Antibody substitutions at the surface of ThiS

The antibody Fv studied here covers a patch of thiamine biosynthesis protein ThiS from Cytophagales that is made of a short helix, neighbouring loops and parts of two strands. The strands offer mostly nonpolar side chains, while the helix and loops mix nonpolar residues with charged ones. All structures and changes in binding come from computation, not measurement.

Target sequence: MTVFVNDTPHEAPGPAPTLAAALSPLHLDGQRGIAVAVNDTVVPRPDWPTHTLQRQDRILIIRATQGG

Starting design: VH: QVQLQESGPGLVKPSQTLSLTCSFSGFYLSNPYVGVGWIRQPSGKGLEWLAHISSSGSTAYNPSLKSRLTISKDTSKNQVSLKITSVTAADTAVYFCAREDFILDALDSWGQGTLVTVSS VL: DIQMTQSTSSLSASVGDRVTITCRASQSINNDLNWYQQKPGKAVKLLIYWASSLHSGVPSRFSGSGSGTDYTLTISSLQQEDFATYFCQQYYITPLTFGQGTKLEIK

The two are predicted to dock like this:
């Protein structure tokens, strides 16, 4: 299933991937100080494992300013 | 300064709907990086998470109560509401609302709690 | 659902003591673990987030450690105001779940 991460196409695993499953190959599931939006809606981190993606969903990675 | 305050009916009869309101200041739900959650604590017992709502309206519910819970927001009033239908004595608890910070990944500011007693 | 277990429900200690409180998750939670302090009649206070990060305004005598399923809150030199109930909470997956609490009492 094709989705978009920061406007770059990515292939998410399986026919009904979760947001967590899409972020894991990109190593984003262990990153702190980030927020993730799907189609302009922020999805809280504990909802990532159950948030089901749809074809062509737009995932935006939002980073807080991290001086350290 | 972030502050949250719960308000509720105090006493509810069994089978009725419990309505709770969280009023807050020092942040607003037009901010995409915050949300509000509800947590309850029966007397002498632990904390039980009930639901949360993000600024954009995304929700999640504790599945043990999901069919009875509804969380909603009123962004212009800086309020979040929780309804629990068909209450029983098991719903007697102190109810807290808390700000959820999606950058910190924590409930970083809590209200003082409001006691709700379900009694016939 | 992820069960959070605090094996000690009550712990007695004296001012100046070093205290450790443990928390175990029923599965790995990738350090998505918070610690809270509760005193009667007061708002619950966030102490530690991400297992080991100290929240703003929390005294440095508080620290958190652990990984995977096993986590610890440490108070290095107990103060009078630290007598309270402490809860761990996972933030890995909804429903969010808390440990049952550890009440820290004056010995």
């Amino acid at each position: 299933m094709t989705v978009f991460v920061n406007d770059t196409p990515h292939e998410a695993p399986g026919p009904a991937p979760t947001l967590a499953a899409a972020l894991s190959p990109l190593h984003l599931d262990g990153q702190r100080g980030i927020a993730v939006a799907v189609n302009d809606t922020v999805v809280p981190r504990p909802d990532w494992p159950t948030h089901t993606l749809q074809r062509q969903d737009r995932i935006l990675i939002i980073r807080a300013t991290q001086g350290g | 300064q972030v502050q949250l305050q719960e308000s509720g009916p105090g006493l509810v009869k069994p089978s009725q709907t419990l309505s709770l309101t969280c009023s807050f200041s020092g942040f607003y739900l037009s901010n995409p990086y915050v949300g509000v959650g509800w947590i309850r604590q029966p007397s002498g017992k632990g904390l039980e998470w009930l639901a949360h709502i993000s600024s954009s309206g995304s929700t999640a519910y504790n599945p043990s109560l999901k069919s009875r819970l509804t969380i909603s927001k009123d962004t212009s009033k800086n309020q979040v509401s929780l309804k629990i239908t068909s209450v029983t004595a098991a719903d007697t608890a102190v109810y807290f609302c808390a700000r959820e910070d999606f950058i910190l990944d924590a409930l970083d500011s809590w209200g003082q709690g409001t006691l709700v007693t379900v009694s016939s | 659902d992820i069960q959070m277990t605090q094996s000690t429900s009550s712990l007695s200690a004296s001012v100046g003591d070093r205290v450790t409180i443990t928390c175990r998750a029923s599965q790995s939670i990738n350090n998505d673990l918070n610690w809270y302090q509760q005193k009667p009649g007061k708002a619950v206070k966030l102490l530690i987030y991400w297992a080991s990060s100290l929240h703003s305004g929390v005294p440095s005598r508080f620290s958190g450690s652990g990984s995977g399923t096993d986590y610890t809150l440490t108070i290095s030199s107990l103060q009078q105001e630290d007598f309270a109930t402490y809860f761990c909470q996972q933030y890995y997956i909804t429903p969010l779940t808390f440990g049952q609490g550890t009440k820290l009492e004056i010995k």

Numbering runs sequentially along each chain and follows no antibody scheme. Binder residues are marked VH or VL, and unmarked residues belong to ThiS. Each candidate is made from the baseline, the best design so far, and compared with it.

VL Asn31, in CDR-L1, only grazes Arg32 in a target loop. VL N31W: keep or toss, as far as binding goes? Either, since predicted binding is about the same. The tryptophan also just brushes Arg32, so its bulk seems to find no use. The baseline stays as it is.

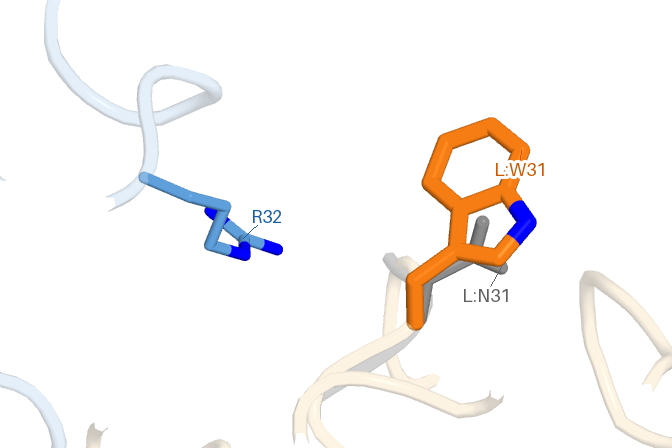
VL N31W beside target Arg32, with the old side chain in gray, the new one in orange and the target in blue. Here and below, any dashes link polar atoms that lie close in one sampled model; a bond that most other predictions lack is treated as absent in the text.

Next door, VL Asn30 has a backbone hydrogen bond with Arg32. Would one expect the VL N30D variant to bind less well than the baseline? No, one would expect better binding. Aspartate keeps the same bond, so the contacts do not explain the gain, though a negative charge near the arginine may help. VL N30D is carried forward.

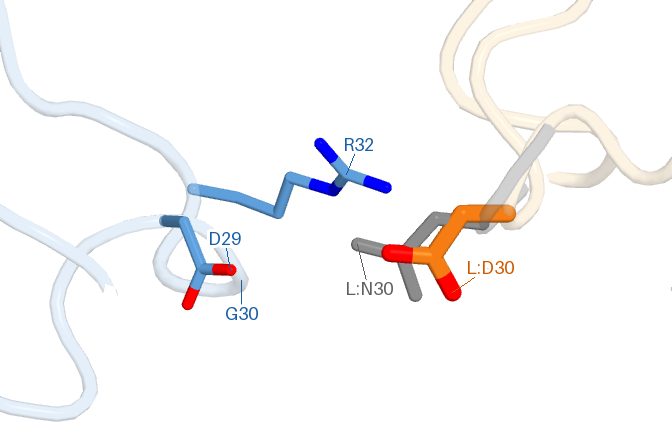
VL N30D with target Asp29, Gly30 and Arg32.

VL Trp50 in CDR-L2 lies against Arg32 and Gly33, and VL Ile93 in CDR-L3 rests on Pro49. Would VL W50D/I93F be a gain or a loss for binding? A large predicted loss, and the pair is dropped. The aspartate forms a salt bridge with Arg32 but leaves Gly33, the phenylalanine touches Pro46 and Pro49, and VL Thr94 loses its hydrogen bond to Asp47. A charge pair may be a poor exchange for a broad ring, but either substitution could be responsible.

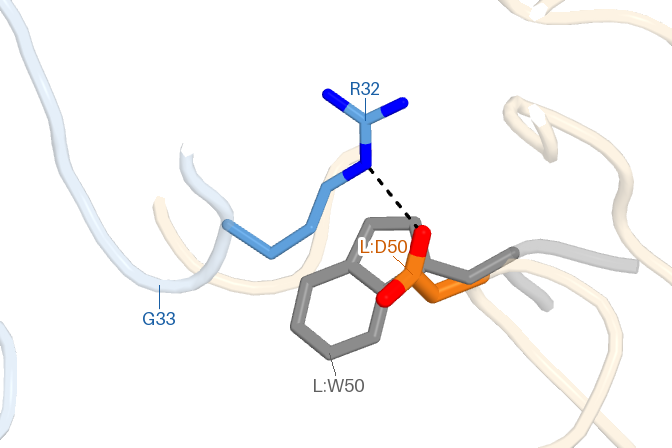
VL W50D with target Arg32 and Gly33.

VH Ser58, in CDR-H2, scarcely reaches Thr41, Val42, Pro44 and Asp47. Is the VH S58Y variant a weaker or stronger partner for ThiS? Stronger, by prediction. The tyrosine settles against Thr41, Val43, Pro44, Asp47 and His51, and hydrogen bonds to His51. Its ring probably fills space that serine leaves open. VH S58Y joins the baseline.

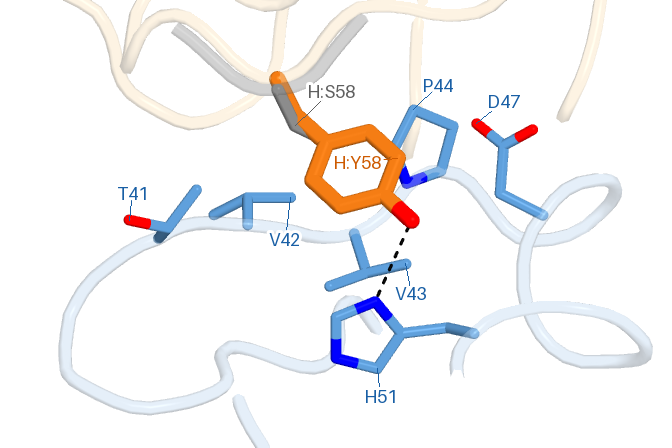
VH S58Y among target Thr41, Val42, Val43, Pro44, Asp47 and His51.

VH Phe102, in CDR-H3, sits on Val42 and Pro44. What does VH F102W do to binding? It greatly weakens predicted binding, so phenylalanine stays. Tryptophan touches the same two residues, but contacts shift elsewhere. VH Tyr33 gains Val42 and VL Thr94 gains a hydrogen bond to the Pro46 backbone, while VH Ser56 loses its bond to the Val42 backbone and VH Tyr58 no longer leans on His51. The larger ring may unsettle a close fit.

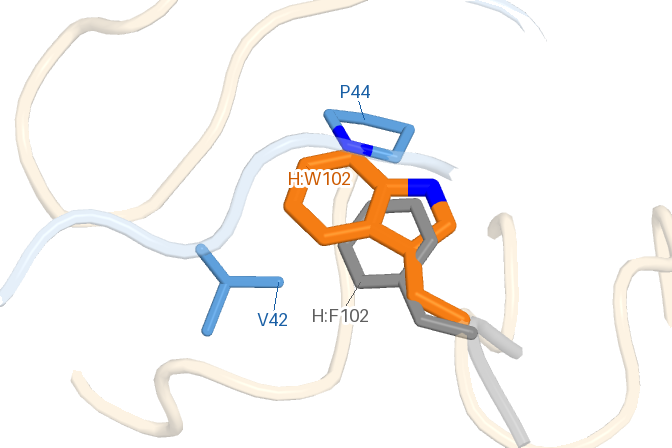
VH F102W with target Val42 and Pro44.

VH Pro32, in CDR-H1, makes glancing contact with Val42. If VH P32A were the only difference from the baseline, would binding remain the same? Yes, it is predicted to stay about level. Alanine is just as marginal to Val42, which suggests that the proline ring adds little there. The baseline is unchanged.

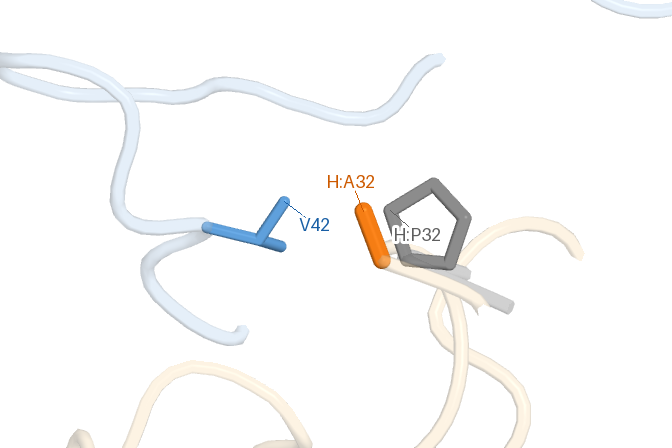
VH P32A beside target Val42.

VL Tyr91, in CDR-L3, presses on Pro46 in the target helix. For binding, is VL Y91V one to keep or toss? Toss, because computed binding is far worse. Valine hardly reaches Pro46, and a new contact between VH Ile103 and Ala35 does not compensate. Aromatic rings pair well with proline, and losing that contact is the likely cost.

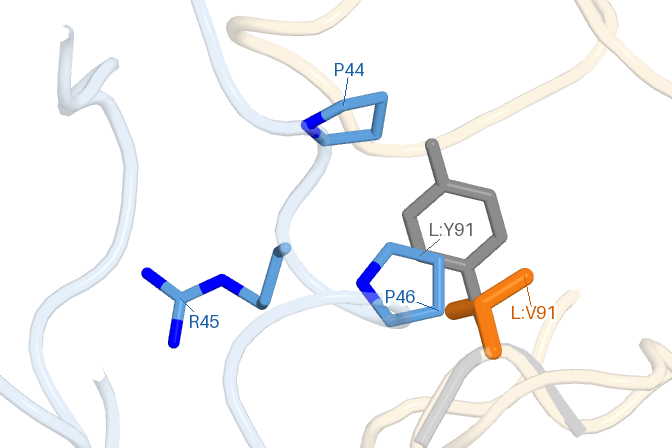
VL Y91V with target Pro44, Arg45 and Pro46.

VH P32L puts a longer side chain where VH Pro32 skims Val42. Is this candidate predicted to bind less well than the baseline? No, comparable binding is predicted. Leucine makes no more of Val42 than proline or alanine does, so the position appears tolerant. The proline is retained.

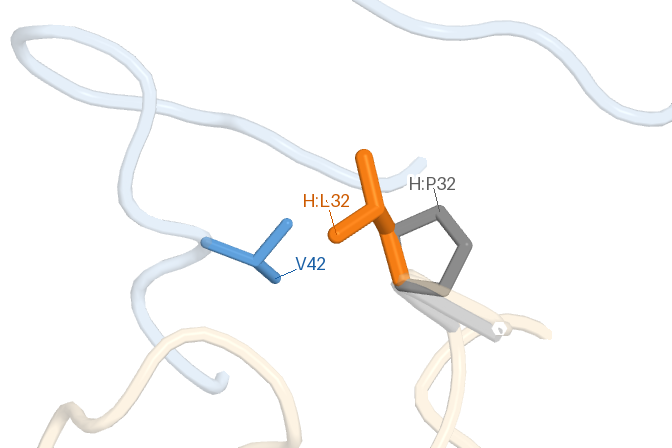
VH P32L beside target Val42.

VH His52 in CDR-H2 touches Pro44 and hydrogen bonds to Asp47, while VH Asp105 in CDR-H3 forms a salt bridge with Arg45. Would VH H52V/D105G be a gain or a loss? A loss in predicted binding, and neither substitution is kept. Both new residues lack steady target contact. VH Tyr58 trades His51 for a hydrogen bond to Asp47, VL Asp32 picks up a salt bridge with Arg45, and VH Ser56 loses its bond to Val42. The replacement bonds seem insufficient, though the cost cannot be assigned to one substitution.

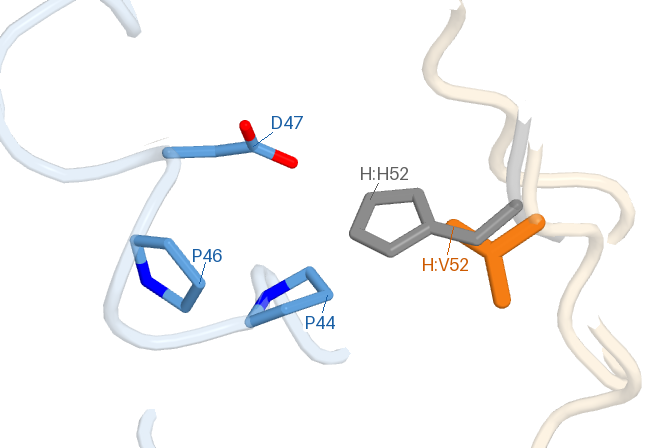
VH H52V with target Pro44, Pro46 and Asp47.

VL I93Y replaces the isoleucine resting on Pro49. Is this candidate a weaker or stronger partner? Weaker, the prediction suggests, so isoleucine remains. Tyrosine still lies against Pro49, and the contacts give no clear reason for the drop. The earlier pair containing phenylalanine here also fares poorly, so an aromatic ring may fit this spot less well.

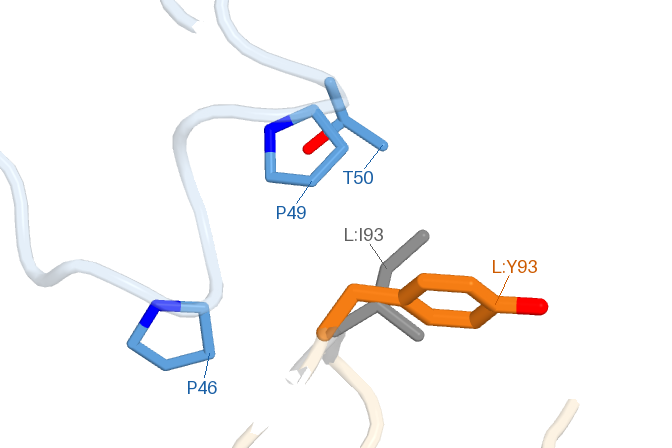
VL I93Y with target Pro46, Pro49 and Thr50.

VL Y91S exchanges the ring on Pro46 for a small polar side chain. What does it do to binding? It weakens modelled binding and is set aside. Serine, like valine, has only faint contact with Pro46, which supports a role for the ring. The contacts do not show why valine costs more.

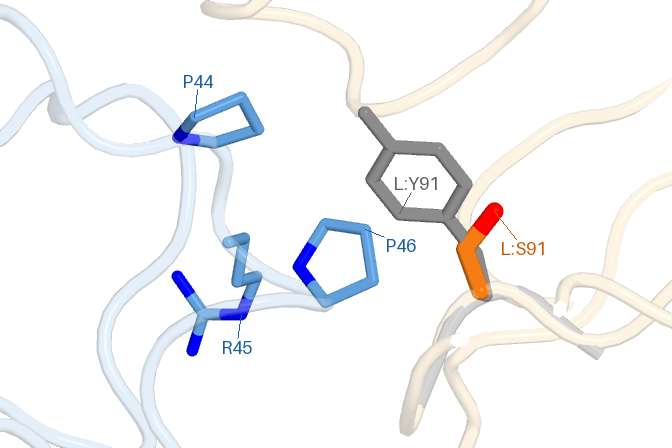
VL Y91S with target Pro44, Arg45 and Pro46.

VH Asn31 in CDR-H1 has no lasting contact with ThiS, whereas VL Leu96 in CDR-L3 meets Pro46. If VH N31L/VL L96Y were the only difference from the baseline, would binding stay the same? No, it is predicted to fall sharply, and the pair is discarded. VH Leu31 still makes no steady contact, and VL Tyr96 stays on Pro46. VH Ile103 gains Ala35, but VH Tyr58 loses its hydrogen bond to His51. Crowding near Pro46 is plausible, although neither substitution is tested alone.

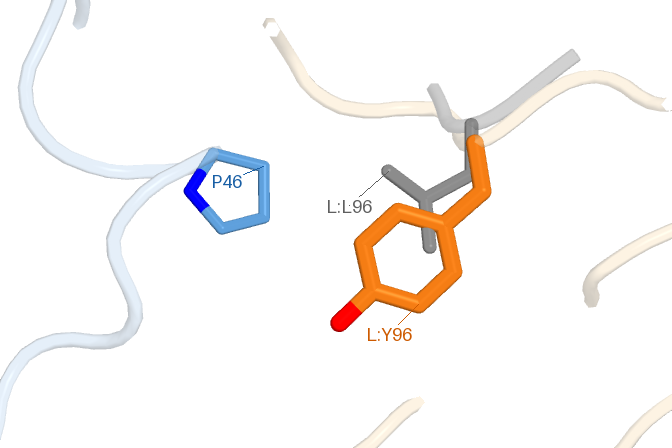
VL L96Y beside target Pro46.

VL N31E returns to the asparagine that grazes Arg32. Keep or toss? Either, as computed binding is essentially unaffected, and the baseline keeps asparagine. Glutamate does form a salt bridge with Arg32. The cost of taking water away from both charges may cancel the benefit.

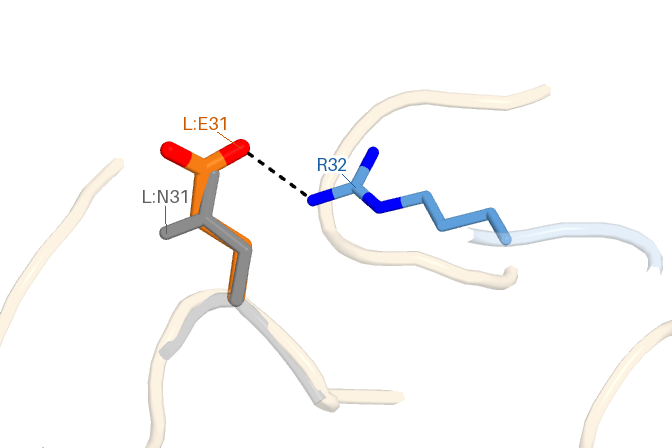
VL N31E beside target Arg32.

VH Ser54, in CDR-H2, lightly touches Val42. Would one expect VH S54F to bind less well than the baseline? Yes, it is predicted to bind far less well, so serine stays. Phenylalanine reaches Pro44, but VH Tyr58 stops resting against His51. The new ring may intrude on an area that other side chains already fill.

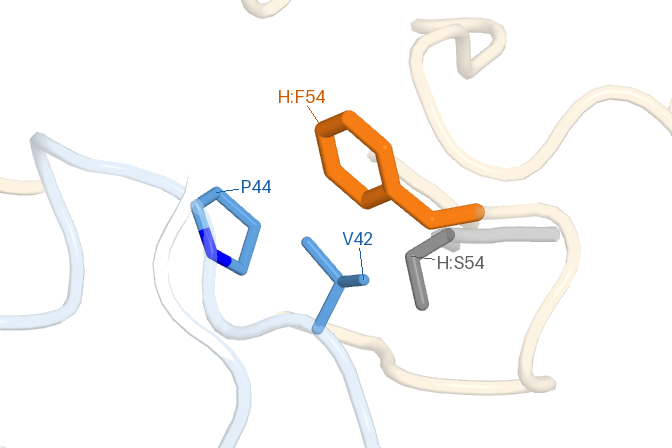
VH S54F with target Val42 and Pro44.

In the current baseline, VH Ala60 in CDR-H2 just reaches Asp47, and VL Asp32 in CDR-L1 just reaches Arg45. Would VH A60R/VL D32P be a gain or a loss? Neither, according to the prediction, and the baseline stands. The arginine lies against Asp47 and hydrogen bonds to Thr50, including its backbone, while the proline has no steady contact. VL Trp50 gains Gln31, and VH Ser56 loses its bond to Val42. The effects may offset each other, or each may be small.

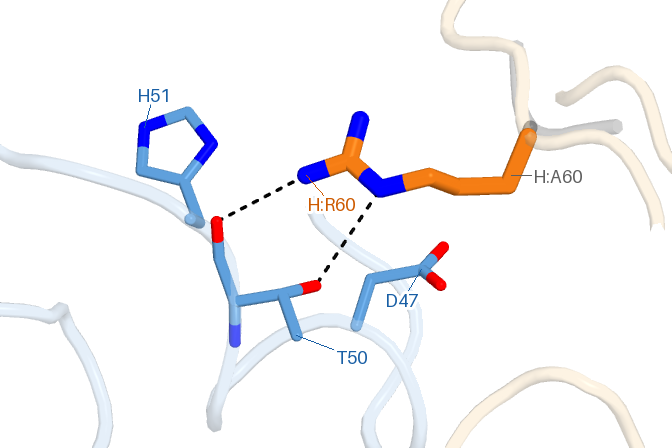
VH A60R with target Asp47, Thr50 and His51.

VH Ile103 in CDR-H3 contacts Gly33, Ile34 and Ala64, and VL Asp32 remains at the fringe of Arg45. Is the VH I103F/VL D32F variant a weaker or stronger partner? Stronger, it appears from the computation, and both substitutions are adopted. VH Phe103 spreads over Ile34, Ala35, Ile62, Arg63 and Ala64, spanning both strands, while VL Phe32 meets Gly30 and Arg45. VH Tyr33 also gains Val42, and VL Tyr91 gains Arg45. Broader packing probably explains the improvement, but the credit belongs to the pair.

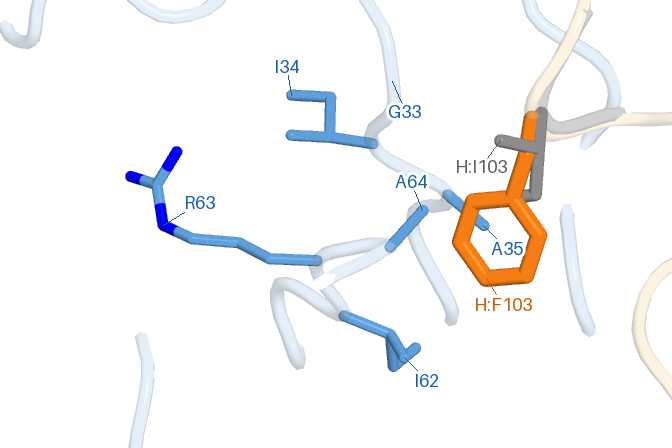
VH I103F with target Gly33, Ile34, Ala35, Ile62, Arg63 and Ala64.

The best design overall combines VH S58Y/I103F with VL N30D/D32F. It is predicted to bind far better than the start, and its interface is modelled with confidence.

Final design: VH: QVQLQESGPGLVKPSQTLSLTCSFSGFYLSNPYVGVGWIRQPSGKGLEWLAHISSSGYTAYNPSLKSRLTISKDTSKNQVSLKITSVTAADTAVYFCAREDFFLDALDSWGQGTLVTVSS VL: DIQMTQSTSSLSASVGDRVTITCRASQSIDNFLNWYQQKPGKAVKLLIYWASSLHSGVPSRFSGSGSGTDYTLTISSLQQEDFATYFCQQYYITPLTFGQGTKLEIK

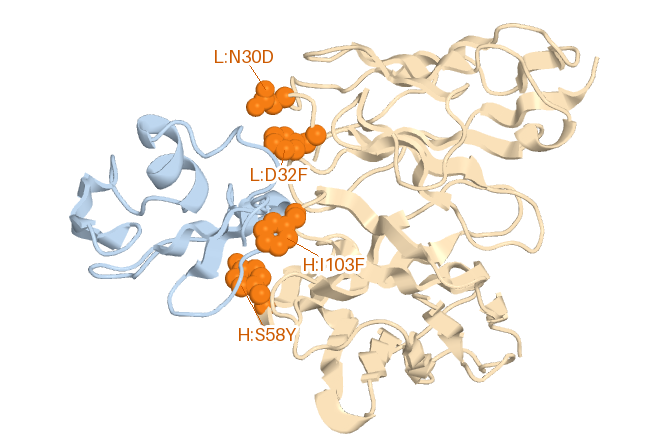
The final complex, with ThiS in pale blue, the binder in pale orange and the side chains that differ from the start as orange spheres.

The predictions favor aromatic side chains fitted to each part of this surface. VH Tyr58 covers the area around Val43, Pro44 and His51, VH Phe102 suits Val42 and Pro44, and VL Tyr91 covers Pro46. VH Phe103 on the strands and VL Phe32 by Arg45 are favored together, and aspartate is preferred to asparagine at VL position 30. Evidence from paired substitutions, which is less certain, supports keeping VL Trp50 on Arg32, VL Leu96 on Pro46, and the polar partners of the helix: VH His52 for Asp47 and VH Asp105 for Arg45.

The predictions argue against shrinking VL Tyr91, enlarging VH Phe102, or putting a ring in place of VH Ser54 or VL Ile93. VH position 32 and VL position 31 accept the substitutions tried without benefit. An added ring or salt bridge is not enough in itself, and the favored designs extend their contact with ThiS while preserving the packing and hydrogen bonds from Val42 to His51.